# Editing a minibinder against a Pseudomonas glyoxalase-related protein

The starting design was a helical minibinder of 93 residues, which lay with its first two helices against a helical face of the target, a glyoxalase-related domain-containing protein from the Pseudomonas aeruginosa group. Every structure and outcome described here was computed, and none was measured.

Target sequence: MQTIESLKSQAKRLRTHFSAQNIELSHSQTLEAIAVIHGFKDWNTASALSPKKIKYPTTDESVEQLRERFNDMARTYATKPEGSPLSDEEKTEVKILLHQLGVAAKRQQTLS

Starting design: SKEKKELKKLLKEEIKFYAPILRMLFREVVLENKDIFSKSQLRKLRKFFITQFYNIIDDEIDEYGLVDGDIEDFEEEELEEFEEELEEELESL

Predicted complex (target, then binder):
């Protein structure tokens, strides 16, 4: 299932495509078109039923704790047999962790 | 063109935020494991970090929803630069 943000991006690209051909569609028209293409009755239905983009939960973990968790994942990946890609769940976990690390590092820089 | 300029600015901001973090983490995990990991495992480690860098940029491009040749060239150039930075970290061992 595509996320609501992905559907909005498709609508924006569709609008840009037609605008380049001197056909102006409203934002609403392009959203409705994308919803129909994906098998929804309308945009309200599509947006209500589409999953949201990954939320980045907050954490109380220190920079050092987050670094160790990230490095554990990196070490695990390095020891796997050749051709063992990250799963979609692992990719999501790494992305969340890296974002949390960035927030924690930025917070540490602004406070002593 | 205005939209492309804005996207490149957002990408540069994402890179400025995440690239130093990834490089620091890479250096740390390499130093911790240089006596334990084979060259092949160190290359996999480098690949792991390059993949995370690529995913950050690619996700931002997908969310923005504007892709053309100039944006693809920008992404490739930034990726190559990051790849070289990590190769330098391995060579400095």
């Amino acid at each position: 299932m595509q996320t609501i943000e992905s559907l909005k991006s498709q609508a924006k690209r569709l609008r840009t495509h037609f605008s380049a051909q001197n056909i102006e569609l409203s934002h609403s028209q392009t959203l409705e078109a994308i919803a129909v293409i994906h098998g929804f009755k309308d945009w309200n239905t599509a947006s209500a039923l589409s999953p949201k983009k990954i939320k980045y939960p907050t954490t109380d973990e220190s920079v050092e704790q987050l670094r160790e968790r990230f490095n554990d994942m990196a070490r695990t990946y390095a020891t796997k047999p050749e051709g063992s890609p990250l799963s979609d769940e692992e990719k999501t976990e790494v992305k969340i962790l890296l974002h949390q690390l960035g927030v924690a590092a930025k917070r540490q820089q602004t406070l002593s | 063109s205005k939209e492309k300029k804005e996207l490149k600015k957002l990408l540069k901001e994402e890179i400025k935020f995440y690239a130093p973090i990834l490089r620091m983490l890479f250096r740390e995990v390499v130093l911790e494991n240089k006596d334990i990991f084979s060259k092949s495992q160190l290359r996999k480690l480098r690949k792991f970090f390059i993949t995370q860098f690529y995913n950050i940029i690619d996700d931002e491009i997908d969310e923005y929803g504007l892709v053309d040749g100039d944006i693809e060239d920008f992404e490739e150039e930034e990726l190559e630069e990051f790849e070289e930075e990590l190769e330098e970290e391995l060579e400095s061992l």

Binder L22, L25, L45, F48, F49 and I56 covered a largely nonpolar patch around target F70, A74, V94 and L98, with binder F17 and Y18 alongside. At the rim, binder E28, E32, D59 and E63 formed salt bridges with target R67, R75, K95 and K53, respectively. Each trial edited the best design so far, called the parent sequence, and was compared with it.

## Trial 1: M24D

The M24D variant, modelled in complex with the target, was seemingly a stronger binder. Position 24, in binder helix 1, only grazed target R67 as either residue. An aspartate plausibly suited that positive neighbour better, although no salt bridge formed there. Elsewhere, binder E14 and D62 gained salt bridges with target K106 and K8, while binder E63 lost its bridge to target K53. M24D was carried into the parent sequence.

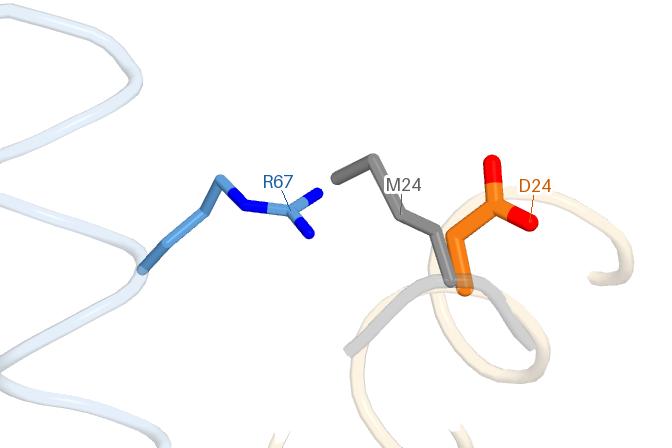
M24D beside target R67, with the old binder laid onto the new pose, the old side chain in gray, the new one in orange and target residues in blue. The close-ups each come from a single predicted structure, whose polar contacts are dashed; the discussion ignores those that don't recur across predictions.

## Trial 2: V67N

The expectation from the model was that V67N left binding about unchanged. The valine, in a binder loop, had rested on target S28 and L31, whereas the polar asparagine made no lasting contact. That small nonpolar contact apparently mattered little. The edit was not kept.

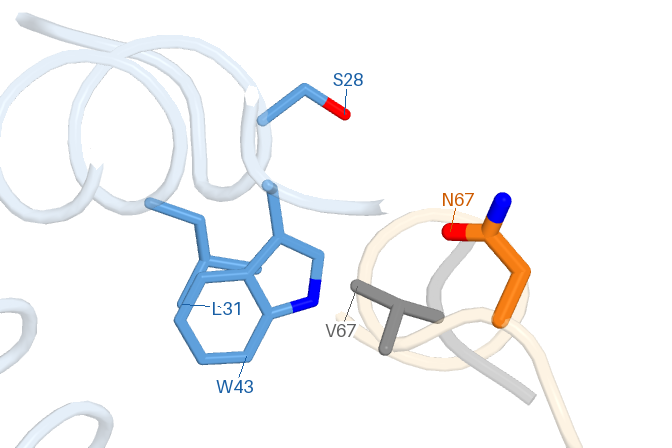
V67N with target S28, L31 and W43.

## Trial 3: D62K

The predicted effect of D62K on binding was negative. In binder helix 2, D62 had lain against target I4 and K8 and formed a salt bridge with the latter. The lysine lost these contacts and the binder shifted, bringing its E3 onto target H27 and its E63 near the like charge of target E5. Replacing an attraction to target K8 with a repulsion was the likely cause. The parent sequence stood.

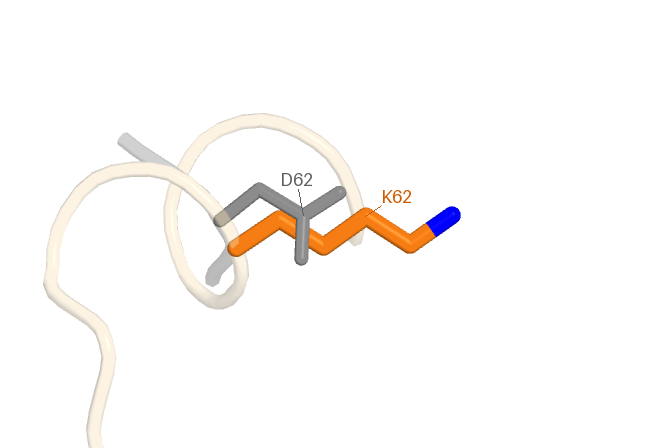
D62K, with the old binder laid onto the new pose and no target residue near enough to be drawn.

## Trial 4: Y18V

Y18V was predicted to make binding much weaker. The tyrosine in binder helix 1 had lain across target L98 and G102, while the valine held no contact. A glycine leaves an open spot on a helix that a broad ring can cover, and valine was probably too short to reach it. The edit was dropped.

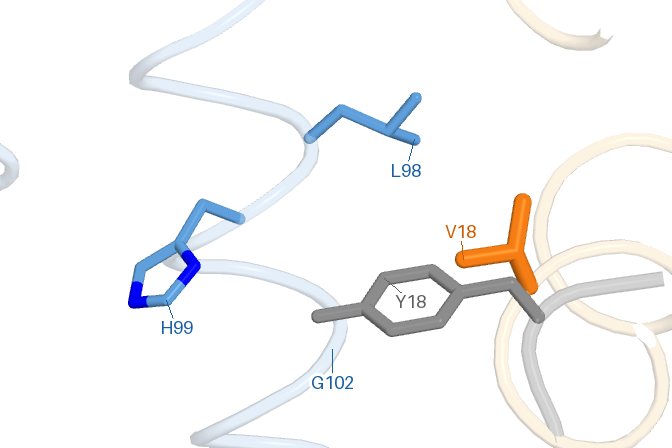
Y18V with target L98, H99 and G102.

## Trial 5: I21G+E28D+K44R

Modelled with the target, I21G+E28D+K44R appeared to be a far weaker binder. In binder helix 1, G21 gave up the isoleucine's light touch on target A105, while D28 preserved the salt bridge to target R67. In helix 2, R44 still lay on target Y77 and hydrogen-bonded to the nearby backbone.

Binder Y18 and L22 both came off target L98. Glycine tends to destabilize helices, so I21G may have loosened this stretch, but the three edits were not separated. None was kept.

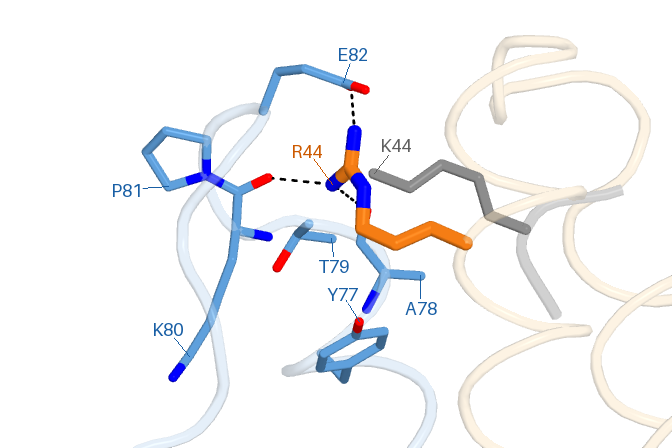
K44R with target Y77, A78, K80 and E82.

## Trial 6: F49N

The prediction was that F49N greatly weakened binding. The phenylalanine in binder helix 2 had sat on target F70 and A74, and with asparagine the binder could not be placed reliably. A small polar amide was presumably a poor cover for the middle of a nonpolar patch. F49 stayed.

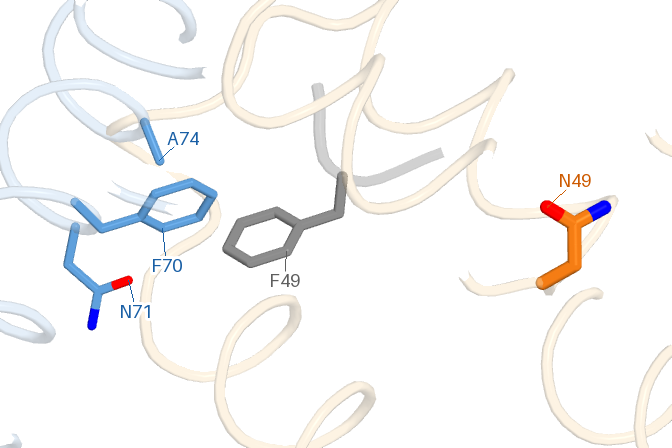
F49N with target F70, N71 and A74, the variant laid onto the earlier design's pose.

## Trial 7: E72R

The computed effect of E72R on binding was roughly neutral. The glutamate in binder helix 3 had hydrogen-bonded to target S28 and its backbone, whereas the arginine only brushed target S28, L31 and W43. New hydrogen bonds from binder Y54 to target H27 and from binder D62 to target W43 may have offset the loss. The parent sequence was unchanged.

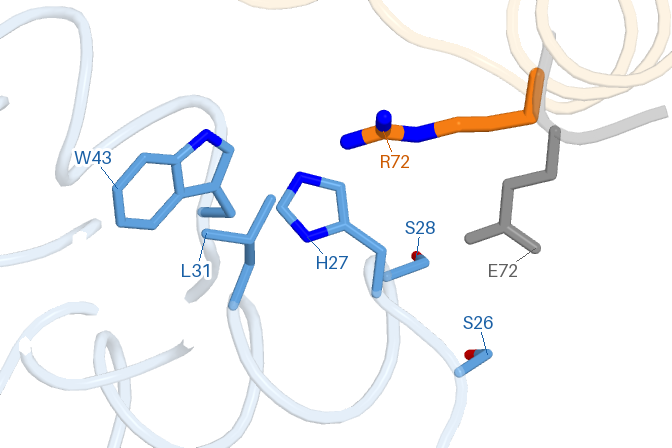
E72R with target H27, S28, L31 and W43.

## Trial 8: L25V+N33Y+D59M

L25V+N33Y+D59M made predicted binding much weaker, and no dependable pose emerged. In the parent sequence, binder L25 had rested on target R67 and F70, binder N33 had skimmed target R75, and binder D59 had paired with target K8. The edits put a beta-branched residue into helix 1, added a bulky ring near its end and removed a charge from helix 2. Any of these could have done the damage, and all were discarded.

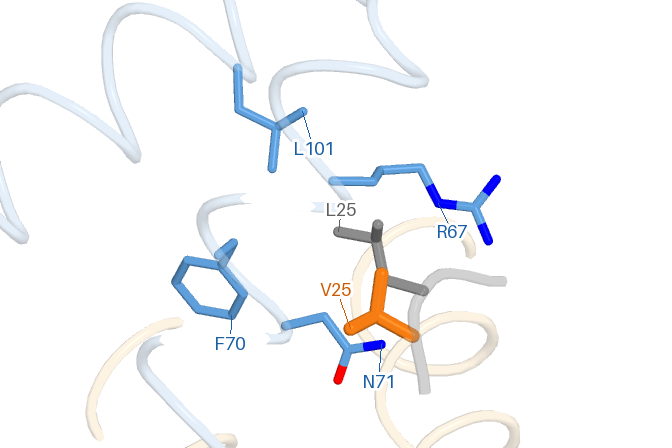
L25V with target R67, F70, N71 and L101.

## Trial 9: Y18S

In the modelled complex, the Y18S variant looked like a much weaker binder. Serine lost the tyrosine's contacts with target L98 and G102, and binder F48 slipped off target M73. Since a small polar residue fared as poorly as the small nonpolar valine, the ring's size and reach were probably what counted. Y18 was retained.

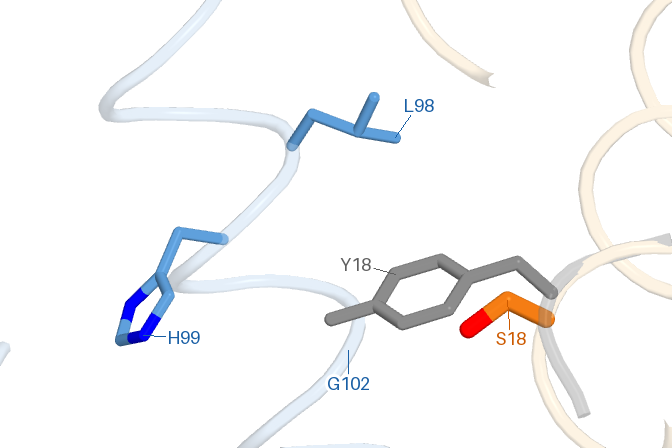
Y18S with target L98, H99 and G102.

## Trial 10: Q41M+F48Y

The model suggested that Q41M+F48Y weakened binding sharply, leaving the binder's position uncertain. In binder helix 2, Q41 had only skirted target A78 and T79, but F48 had been enclosed by target F70, M73, A74, Y77, L86 and V94. An added hydroxyl could be hard to accommodate in such a nonpolar pocket, which made F48Y the likelier cause, though it was not tried alone. Neither edit was kept.

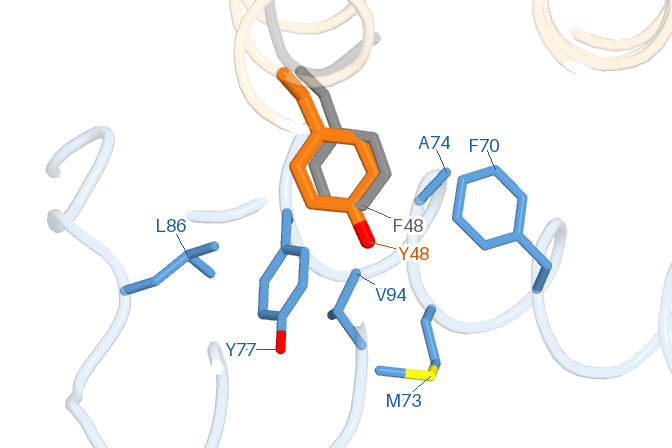
F48Y among target F70, M73, A74, Y77, L86 and V94.

## Trial 11: K44Q+L45Q+N55D

The predicted effect of K44Q+L45Q+N55D on binding was strongly negative, with no trustworthy pose. All three lay in binder helix 2. K44 had hydrogen-bonded to the backbone of target Y77 and K80, L45 had covered target A74 and A78, and N55 had leaned on target K95. A polar glutamine over two alanines seemed a poor match, but the loss could not be assigned to one edit. The parent sequence stood.

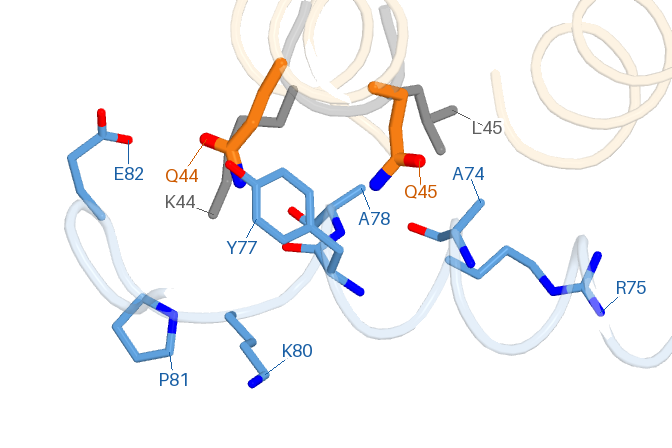
K44Q+L45Q with target A74, Y77, A78 and K80, the variant laid onto the earlier design's pose.

## Trial 12: I21G+D59R

I21G+D59R was computed to make binding far weaker, and the complex could not be modelled with confidence. Binder I21 had lightly touched target A105, and binder D59 had formed a salt bridge with target K8. The arginine brought positive charge toward a lysine-rich part of the target, while the glycine may have unsettled helix 1. Either or both could have been responsible, and both were dropped.

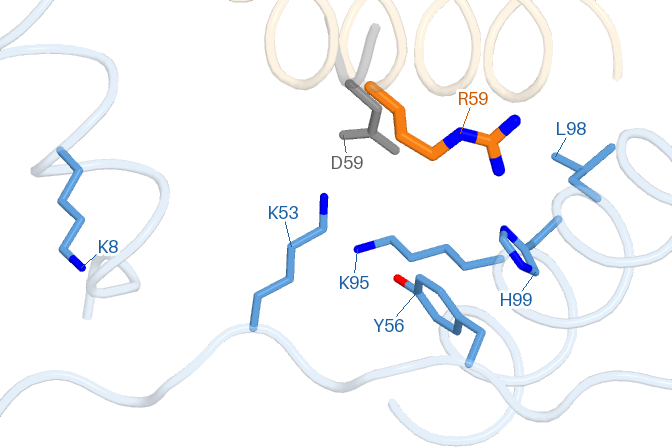
D59R with target K8, K53, Y56 and K95.

## Trial 13: K44R+K47E

The K44R+K47E variant, modelled against the target, seemed a stronger binder. In binder helix 2, R44 kept the lysine's packing on target Y77 and A78, and its backbone hydrogen bonds went to target Y77 and S84 instead of Y77 and K80. Binder K47 had scarcely reached target Y77, whereas E47 lay against it and hydrogen-bonded to it, as a carboxylate readily does with a tyrosine hydroxyl. Binder I21 also settled onto target L101.

The firmer hold around target Y77 may have explained the gain. Both edits entered the parent sequence.

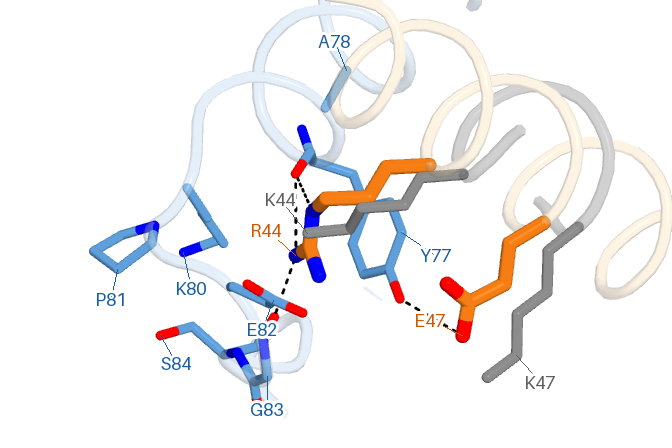
K44R+K47E with target Y77, A78, K80 and S84.

## Trial 14: R44K+D59E

By the model's estimate, R44K+D59E left binding much as it was. Binder K44 returned to the backbone of target Y77 and K80, and binder I21 left target L101. Binder E59 kept the aspartate's hydrogen bond to target Y56 and packed against it, but lost a salt bridge with target K95.

Both swaps preserved charge, which probably made them tolerable. The result also hinted that E47 mattered more than R44 in the previous gain, although D59E clouded the comparison. Neither edit was adopted.

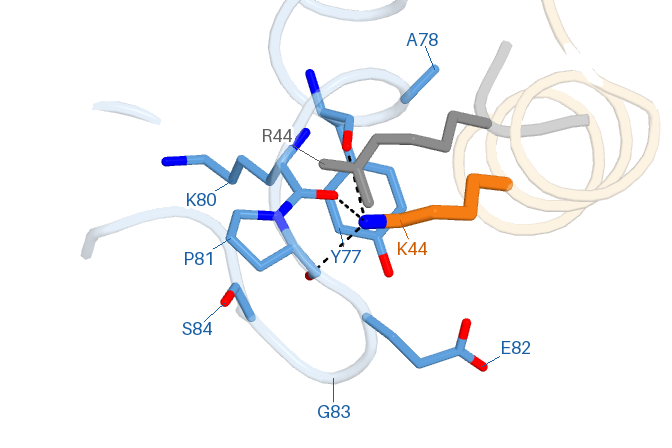
R44K with target Y77, A78, K80 and S84.

## Trial 15: F17N+L25A+I36S

The modelled effect of F17N+L25A+I36S on binding was positive. All three lay in binder helix 1. N17 gave up the phenylalanine's contacts with target G102 and K106, and position 36 had no lasting contact before or after. A25 lost the leucine's contact with target F70 but stayed on target R67, and its backbone gained a hydrogen bond to target N71.

Binder I21 now rested on target A105, while binder E28 and E32 came near the like charge of target E68. The small, helix-favoring alanine may have let the helix sit closer, though no edit was isolated. All three joined the parent sequence.

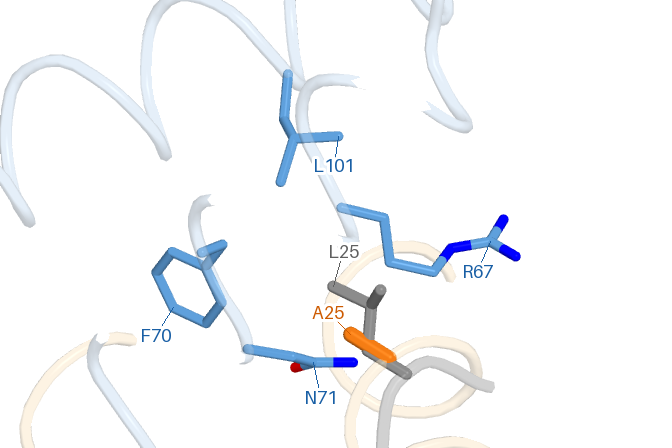
L25A with target R67, F70, N71 and L101.

## Trial 16: N17F+G69S

N17F+G69S made no real difference to predicted binding. Where binder N17 had made no lasting contact, the restored phenylalanine lay on target G102, A105 and K106. S69, in binder helix 3, just reached target S28, which the glycine had not. Unless the edits cancelled out, the ring at 17 was dispensable and its removal had not driven the preceding gain. The parent sequence was unchanged.

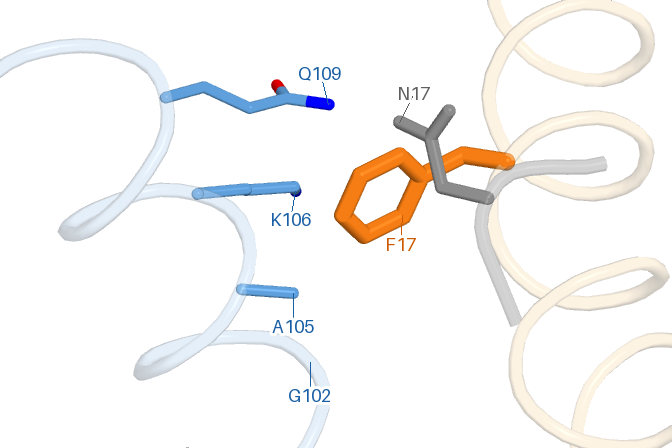
N17F with target G102, A105, K106 and Q109.

## Trial 17: I21L+F26Q+Y54F

I21L+F26Q+Y54F, modelled in the complex, was apparently a weaker binder. Binder L21 covered target L101 and A105 as the isoleucine had, and binder position 26 stayed clear of the target. In helix 2, F54 lost the tyrosine's contact with target K12. Binder A25 also moved from target R67 to F70 and lost its hydrogen bond to target N71.

These losses may have mattered, or F26Q may have disturbed the binder's own packing. The contacts did not settle which, and the edits were not kept.

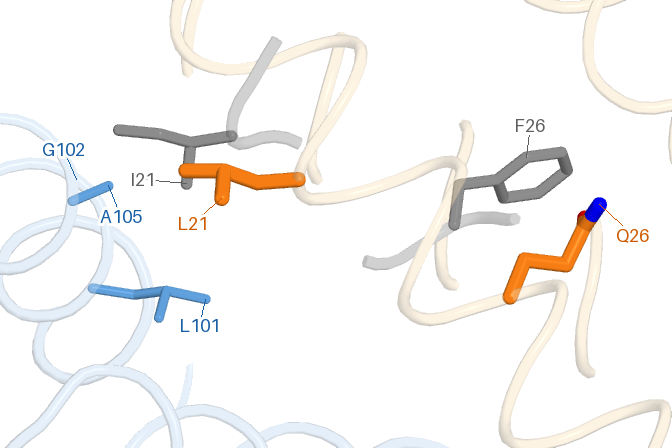
I21L+F26Q with target L101, G102 and A105.

## Trial 18: L45Y+L66V

The computed expectation was that L45Y+L66V greatly weakened binding, and no reliable pose was found. Binder L45 had fitted against target A74 and A78, while L66, in a binder loop, had no lasting target contact. Crowding by the tyrosine was the more natural explanation, although this pair alone could not show it. Both edits were dropped.

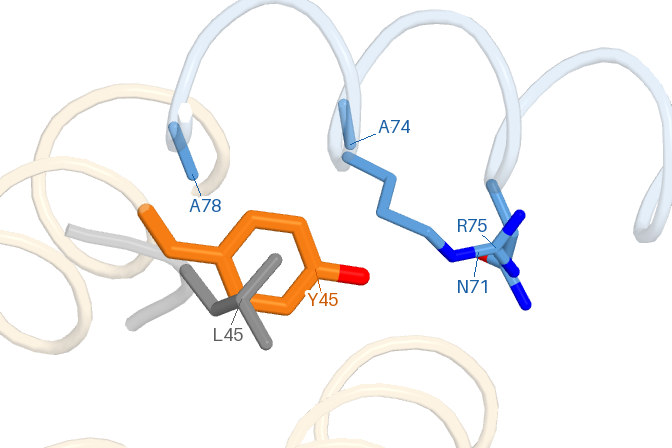
L45Y with target N71, A74, R75 and A78.

## Trial 19: L45Y

The predicted effect of L45Y alone on binding was strongly negative, again without a dependable pose. This edit was therefore enough to account for the previous loss. The closely approaching target A74 and A78 probably needed a nonpolar partner of modest size, a reading that also fitted the result for the variant containing L45Q. Binder L45 stayed.

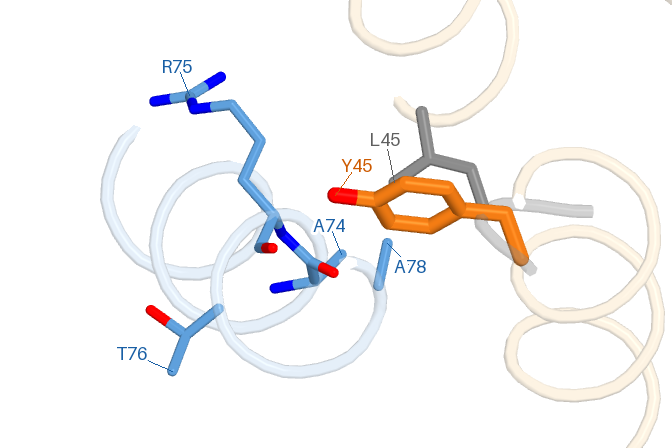
L45Y with target A74, R75, T76 and A78.

## The final design

The best design overall came from trial 15 and carried F17N+M24D+L25A+I36S+K44R+K47E. It was predicted to bind far better than the starting design, and its interface was modelled with confidence.

Final design: SKEKKELKKLLKEEIKNYAPILRDAFREVVLENKDSFSKSQLRRLREFFITQFYNIIDDEIDEYGLVDGDIEDFEEEELEEFEEELEEELESL

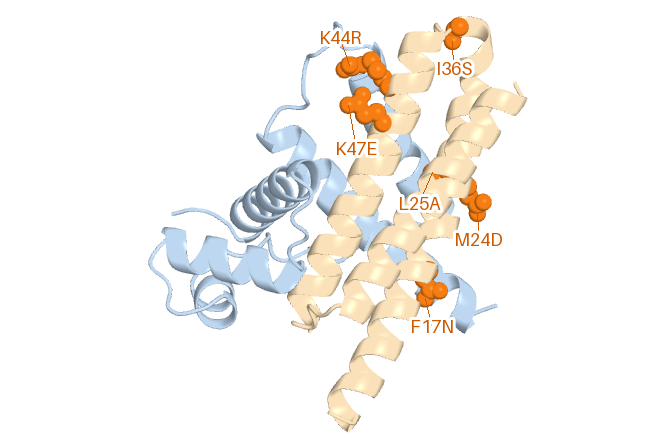
The whole final complex, with the target in pale blue, the binder in pale orange and the side chains that differ from the start as orange spheres.

## What the target wants from a binder

The predictions favored a well-fitted nonpolar centre: binder F49 on target F70 and A74, binder L45 on target A74 and A78, and binder F48 in the pocket running from target F70 to V94. They also favored a large ring at binder 18, over target L98 and G102. The evidence was clearest for positions 18, 45 and 49, where single edits were tried.

Around that centre, the favored designs had an acid at binder 24 near target R67, and acids at binder 59 and 62 facing target K95 and K8. They paired glutamate at binder 47 with arginine or lysine at 44, beside target Y77. Alanine at binder 25 belonged to an improved combination, while binder 17, 67 and 72 seemed tolerant.

The predictions argued against small residues at binder 18, tyrosine at 45, a small polar residue at 49 and positive charge at 62. Glycine at binder 21, glutamine at 45, tyrosine at 48 and loss of the acid at 59 also looked best avoided, although each was seen only alongside other edits.